Interviewer: The starting design is a 75-residue minibinder against a tail fiber assembly protein from Gallibacterium.

The target is: MIIYVLKNSIGSYKPLVYVSERPIDDEFGDYIEFEVSDISDLDGHTLIEHPQGIFNIVPHPPKNYVWNGSEFIKDEEAVAFNLEQTKKAAIKLINDEAAKAYNSKDRFAQEYIVREAEALAFKAANYEGEVPRQVAAFATPAGLEPKAAADLTIAQAAKLREAFNQIGELRMSAYELQPLETEFDVNERAAQIVLAIRKIAEEM

The starting design is: MPADDYRVTSPERLERLERVFEEARELDWSPAERIRFEAAYERFKSGEYNMRILLPFLFPDSGAEAILAEQPDDR

How does it sit?

Designer: The binder's first and third helices and nearby loops lie against the target's helical stretch from Phe184 to Glu202, while its N-terminus reaches the target's Pro62, Lys63 and Tyr65. Every structure and outcome here is computed, and none has been checked by experiment.

Interviewer: What does the candidate R13I/F59W do?

Designer: The binder's Arg13, in the first helix, rests on the target's Phe184, and its loop residue Phe59 lies against the target's Leu93 and Val194. With both replaced, predicted binding is far weaker, and no reliable pose emerges. Tryptophan may be too bulky for that hydrophobic patch, but either replacement could be responsible.

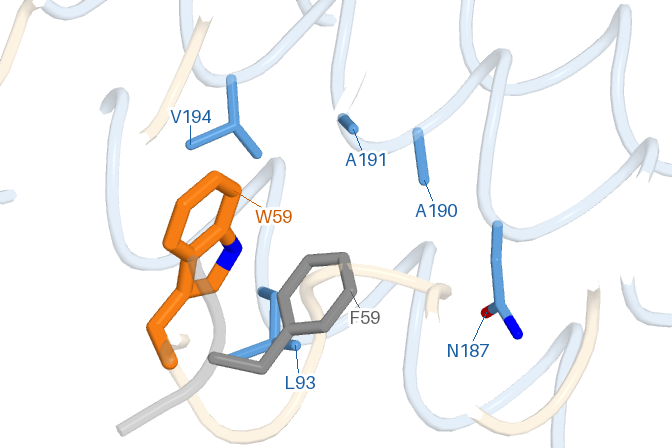
F59W laid onto the earlier pose, with the old side chain gray, the new one orange, and target residues including Leu93 and Val194 blue. Dashes in these pictures mark polar contacts in a single prediction; only those that persist from model to model count as bonds in the text.

Interviewer: And E33R/Q71R?

Designer: Glu33, in the binder's second helix, forms a salt bridge with the target's Arg198, while Gln71, in a loop, grazes the target's Tyr13 and Lys63. Predicted affinity falls, and the binder's placement becomes uncertain. Both arginines would sit near positive target side chains, so repulsion is plausible, though their effects cannot be separated.

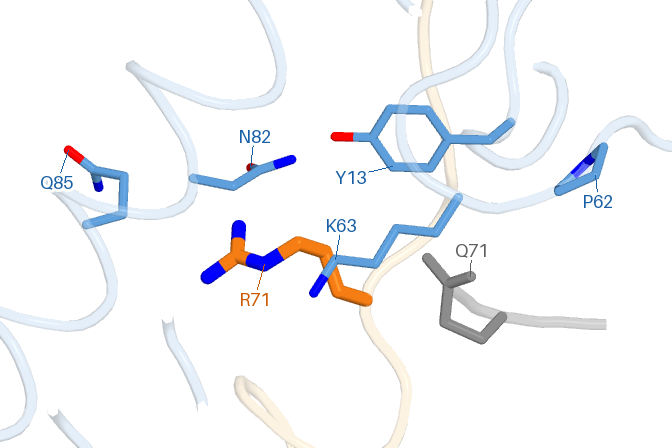
Q71R laid onto the earlier pose, near the target's Tyr13, Pro62 and Lys63.

Interviewer: What about A3D?

Designer: Ala3, in the binder's N-terminal loop, has no consistent contact with the target. This candidate is predicted to bind better and becomes the best design so far. Asp3 just reaches the target's Lys74, and the pose shifts. The binder's Tyr6 leaves the target's Lys63 to hydrogen-bond with Glu183 and Asn187, while the binder's Arg16 comes off Phe184. Attraction to Lys74 may encourage this new seating.

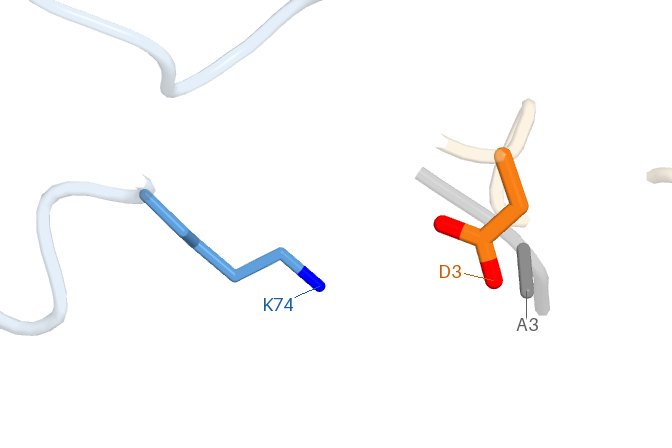
A3D beside the target's Lys74.

Interviewer: How does D5P fare in the same loop?

Designer: The binder's Asp5 sits close to another negative charge, the target's Glu183. The modelled interface improves, so proline joins Asp3 in the best design so far. Pro5 only brushes the target's Glu183 and Phe184. The benefit probably comes from removing repulsion, and perhaps from stiffening the loop.

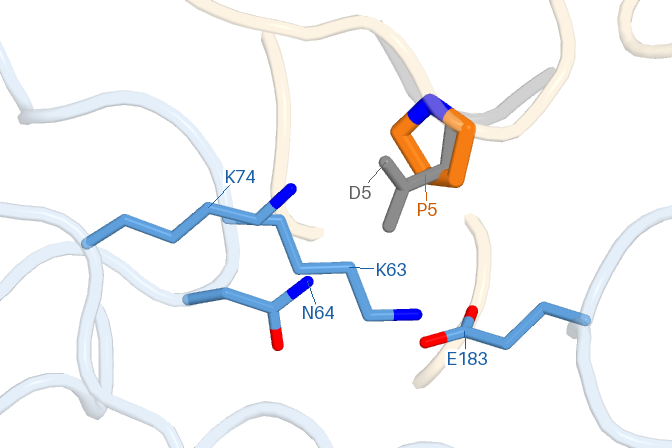
D5P with the target's Lys63, Asn64, Lys74 and Glu183.

Interviewer: What happens with F59A?

Designer: The binder's Phe59 now rests against the target's Leu93 and Asn187. The candidate is predicted to bind far worse and has no dependable pose. Alanine's methyl group cannot cover the surface an aromatic ring does, which suggests the ring is an anchor. Together with the earlier tryptophan candidate, this hints at a preferred size.

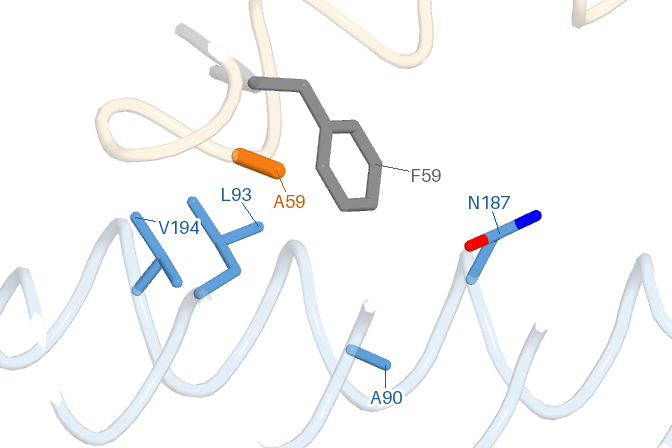
F59A laid onto the earlier pose, near the target's Leu93, Asn187 and Val194.

Interviewer: And R16N/L17R, in the binder's first helix?

Designer: Arg16 lies along the target's Glu188 and forms a salt bridge with it, while Leu17 hardly touches that glutamate. Predicted affinity falls sharply, leaving no trustworthy pose. Asparagine is short and neutral, and an arginine one position along apparently cannot take over the bridge, though it might also do harm itself.

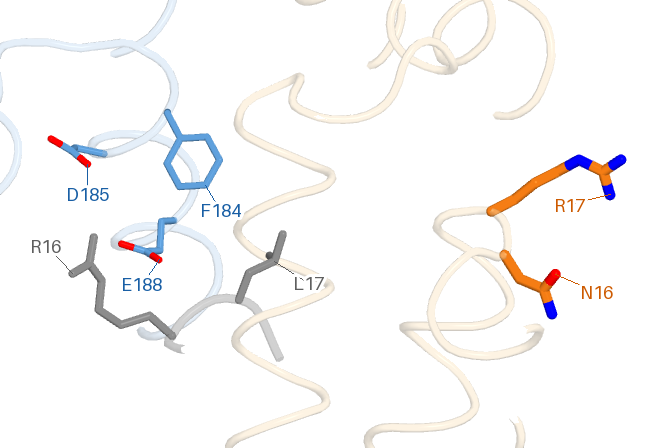
R16N/L17R laid onto the earlier pose, by the target's Phe184, Asp185 and Glu188.

Interviewer: What about R16L alone?

Designer: It replaces the same arginine, paired with the target's Glu188, and is predicted to be very harmful. Leu16 still lies against Glu188, but the salt bridge is gone. Contact alone seems insufficient on this acidic surface.

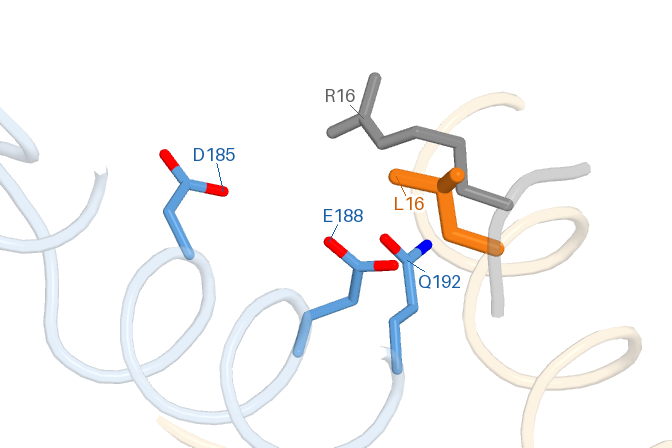
R16L with the target's Asp185, Glu188 and Gln192.

Interviewer: And R16Y?

Designer: Here tyrosine takes the place of that partner of the target's Glu188. Again predicted binding is much weaker, this time without a reliable pose. Tyrosine offers bulk and a hydroxyl, but like asparagine and leucine it lacks positive charge, the likeliest common explanation. Arg16 stays.

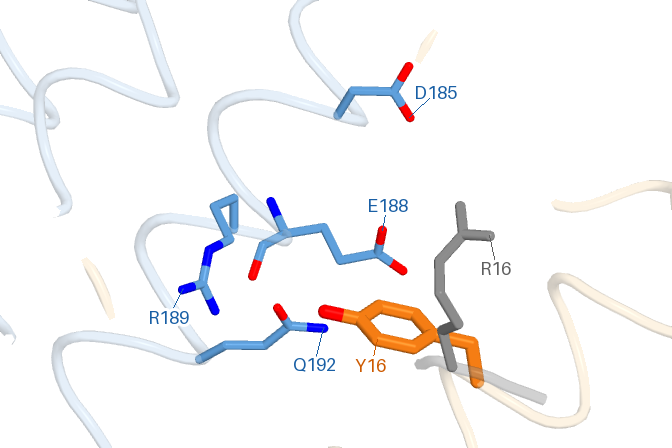
R16Y laid onto the earlier pose, near the target's Asp185, Glu188 and Arg189.

Interviewer: What does L27I/M51Y do?

Designer: The binder's loop residue Leu27 nestles against the target's Leu195, Arg198 and Glu202. Met51, in its third helix, covers the target's Phe184, Asn187 and Glu188. The modelled interface deteriorates badly, and no convincing pose remains. Isoleucine branches nearer the backbone and tyrosine is less pliable than methionine, so either could spoil a close fit.

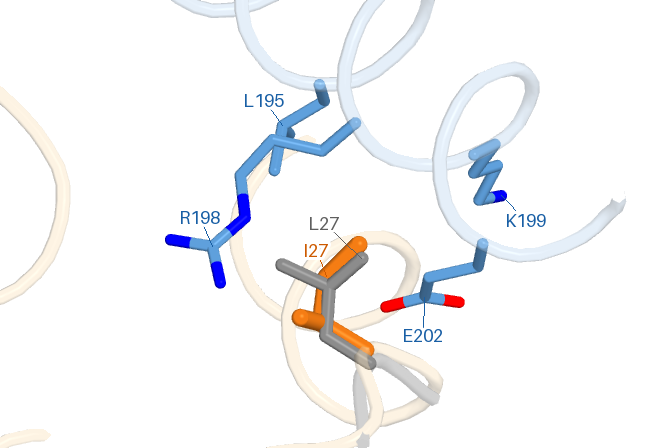
L27I with the target's Leu195, Arg198, Lys199 and Glu202.

Interviewer: How about M1W?

Designer: Met1, at the binder's tip, skims the target's Tyr65. Predicted affinity is essentially unchanged, so methionine stays. Trp1 does settle against the target's Pro61, Pro62 and Phe72, but added contact at a presumably mobile chain end may count for little.

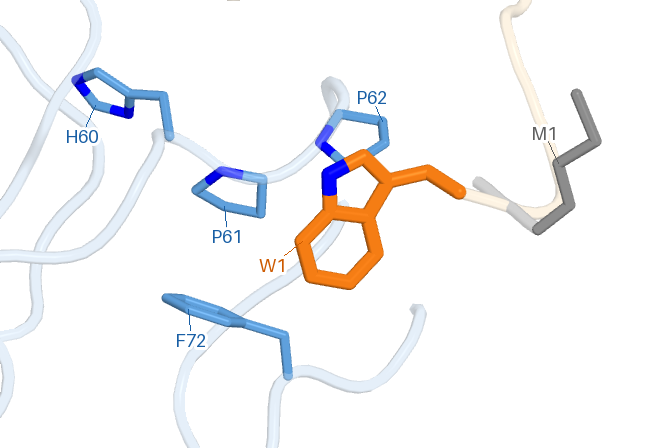
M1W among the target's His60, Pro61, Pro62 and Phe72.

Interviewer: And A24L?

Designer: Ala24, in the binder's first helix, sits against the target's Leu195. This candidate is predicted to bind worse. Leu24 touches the same residue. Elsewhere, the binder's Glu23 gains a salt bridge to the target's Lys199, and its Arg13 loses a hydrogen bond to Thr182. The larger side chain may nudge the helix out of place.

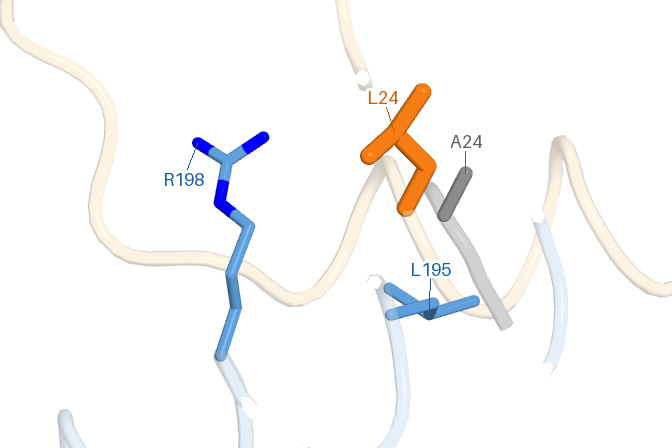
A24L beside the target's Leu195 and Arg198.

Interviewer: What about its neighbor, with E23K?

Designer: The binder's Glu23 makes only glancing contact with the target's Leu195. Predicted affinity drops steeply. Lys23 is just as peripheral, but the binder's Arg13 loses its links to the target's Thr182 and Asp185, and its Tyr6 no longer rests on Glu183, although its Arg16 regains Phe184. Repulsion from the target's nearby Lys199 is possible, but the local contacts do not explain so large an effect.

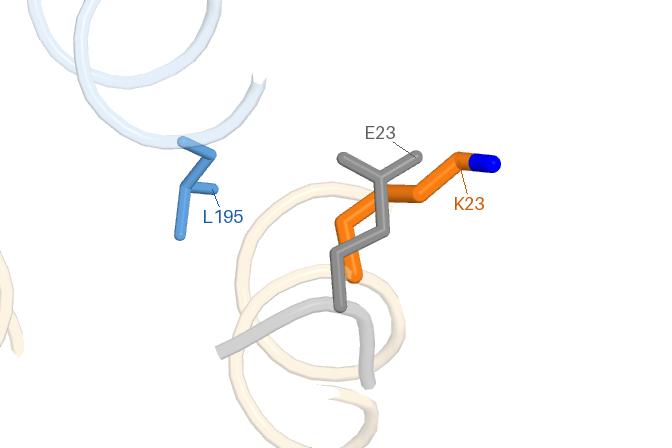
E23K near the target's Leu195.

Interviewer: How does Y6L/V20L fare?

Designer: The binder's Tyr6 hydrogen-bonds to the target's Glu183 and Asn187, while Val20, in the first helix, scarcely reaches the target's Ala191, Gln192 and Leu195. Predicted binding is stronger, making this the best design so far. Leu6 lies against Glu183 and Asn187 without hydrogen bonds, and Leu20 fits against Glu188, Ala191 and Gln192. As the pose shifts, the binder's Pro5 settles on Glu183 and its Arg16 on Phe184, while its Arg13 lets go of Thr182 and Asp185. Closer packing may outweigh the lost polar bonds, but neither leucine can be credited alone.

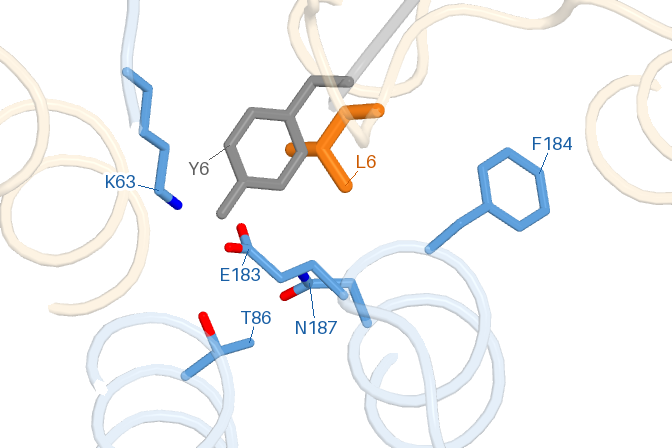
Y6L with the target's Glu183, Phe184 and Asn187.

Interviewer: What does L54V do?

Designer: Leu54, in the binder's third helix, makes no lasting contact with the target. The replacement is predicted to be harmful. Val54 makes none either, yet the pose moves. The binder's Ala24 and Trp29 gain contacts, but its Pro2 leaves the target's Pro62, its Leu27 leaves Arg198, and its Glu26 loses a salt bridge to Lys199. Valine is smaller and less suited to helices, so it may disturb the binder's own fold.

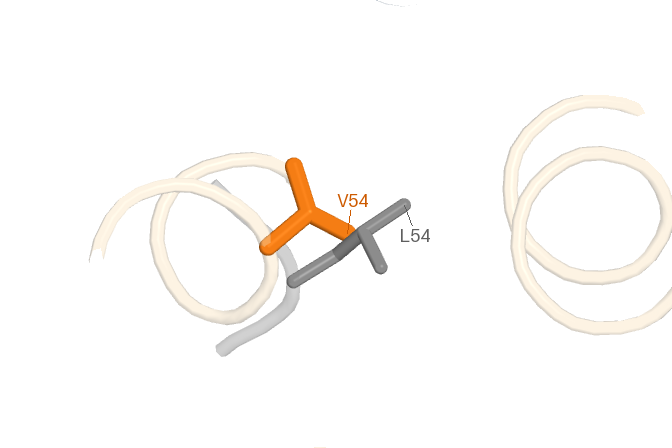
L54V, with no target residue close enough to be drawn.

Interviewer: And D28E/K45L?

Designer: The binder's loop residue Asp28 touches the target's Glu202 and makes a backbone hydrogen bond to it. Lys45, in the second helix, has no regular target contact. The candidate is predicted to bind about as well and is not carried forward. Glu28 keeps the bond, as a backbone interaction allows, but brings its charge close to Glu202, while Leu45 stays off the interface. The pose shifts, and the binder's Trp29 meets the target's Arg198 as its Leu58 loses a backbone bond there. These changes may offset one another.

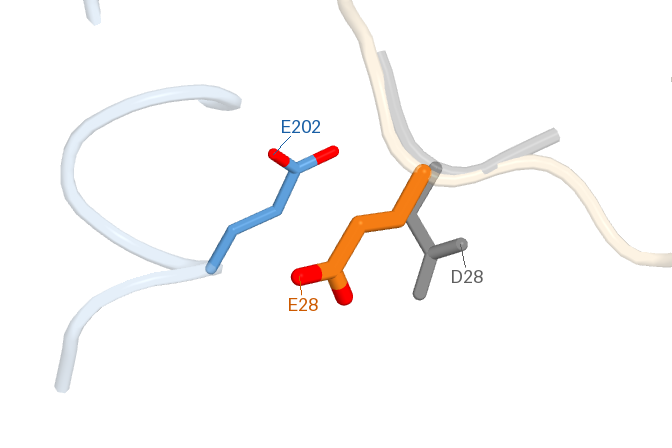
D28E beside the target's Glu202.

Interviewer: What about R13Q/D61G?

Designer: The binder's Arg13 rests on the target's Phe184, and Asp61, in the fourth helix, has no steady partner on the target. The pair is predicted to be harmless, but with no gain it is not kept. Gln13 still covers Phe184 and Gly61 remains out of contact, though the pose shifts and the binder's Arg16 slips off Phe184. In this design, position 13 seems to need packing more than charge.

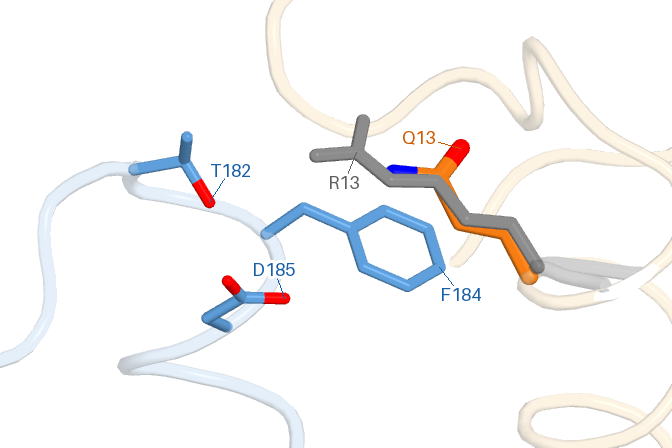
R13Q with the target's Thr182, Phe184 and Asp185.

Interviewer: How does D3W fare?

Designer: By now the binder's Asp3 lies against the target's Tyr65 and forms a salt bridge with Lys74. The modelled interface deteriorates. Trp3 spreads over the target's Asn64, Tyr65 and Lys74 but cannot form the bridge. Aspartate is favored over both alanine and tryptophan, which points to charge as the useful feature.

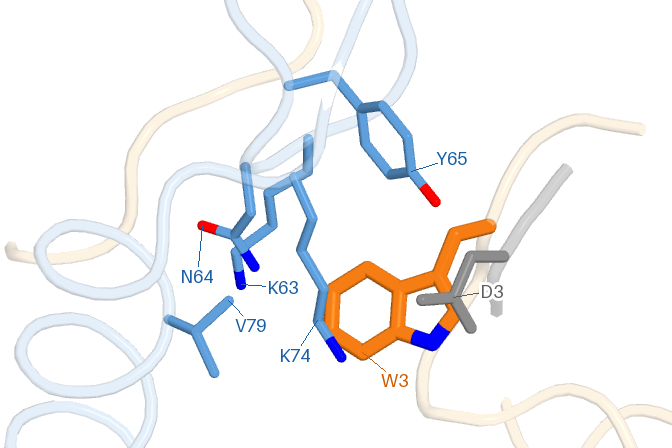
D3W among the target's Asn64, Tyr65 and Lys74.

Interviewer: And R25A?

Designer: Arg25, in the binder's first helix, has no persistent contact with the target. Predicted binding stays about the same, and arginine is retained. Ala25 is also out of contact, and the binder's Leu20 loses touch with the target's Gln192. The side chain at 25 probably contributes little to the interface.

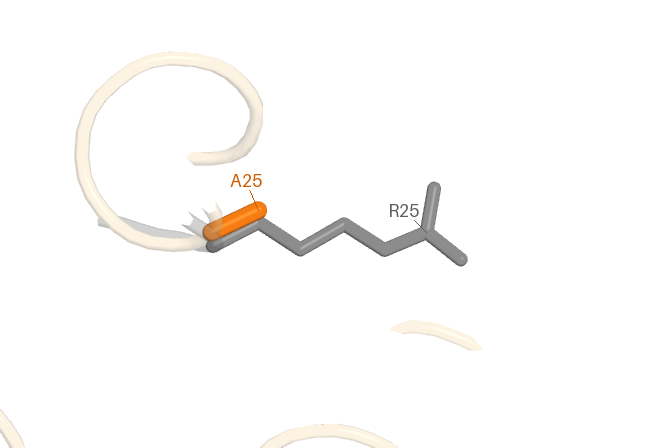
R25A, with no target residue near enough to be drawn.

Interviewer: Which design comes out best overall?

Designer: The one carrying A3D/D5P/Y6L/V20L. It is predicted to bind far better than the starting design, and its interface is modelled with confidence.

Its sequence is: MPDDPLRVTSPERLERLERLFEEARELDWSPAERIRFEAAYERFKSGEYNMRILLPFLFPDSGAEAILAEQPDDR

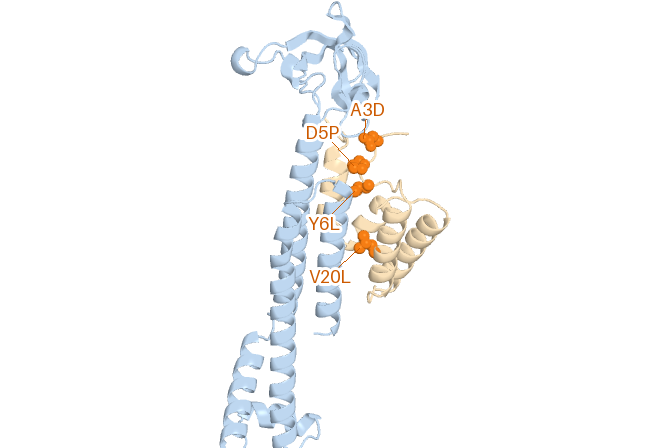
The final complex, with the target pale blue, the binder pale orange, and side chains that differ from the start as orange spheres.

Interviewer: What does this target want from a binder?

Designer: The predictions favor hydrophobic packing along the target's helix, with well-placed charges around it. The clearest preferences are the binder's Arg16, bridging the target's Asp185 and Glu188, and its Phe59, covering Leu93, Ala190, Ala191 and Val194. The binder's Leu20, Leu27, Met51, Leu55 and Leu58 line the same face, although their individual contributions are not isolated. At the far end, its Glu26 pairs with the target's Lys199, and backbone hydrogen bonds reach Arg198 and Glu202.

In the binder's N-terminal loop, the predictions favor an acid at 3 for the target's Lys74 and proline over aspartate at 5, beside Glu183. Leucine at 6 is favored together with leucine at 20. They argue against losing the charge at 16, removing the ring at 59, enlarging Ala24, reversing the charge of Glu23, or trimming Leu54, even though it lies off the interface. Extra contact alone, as with tryptophan at 1 or 3, brings no predicted gain.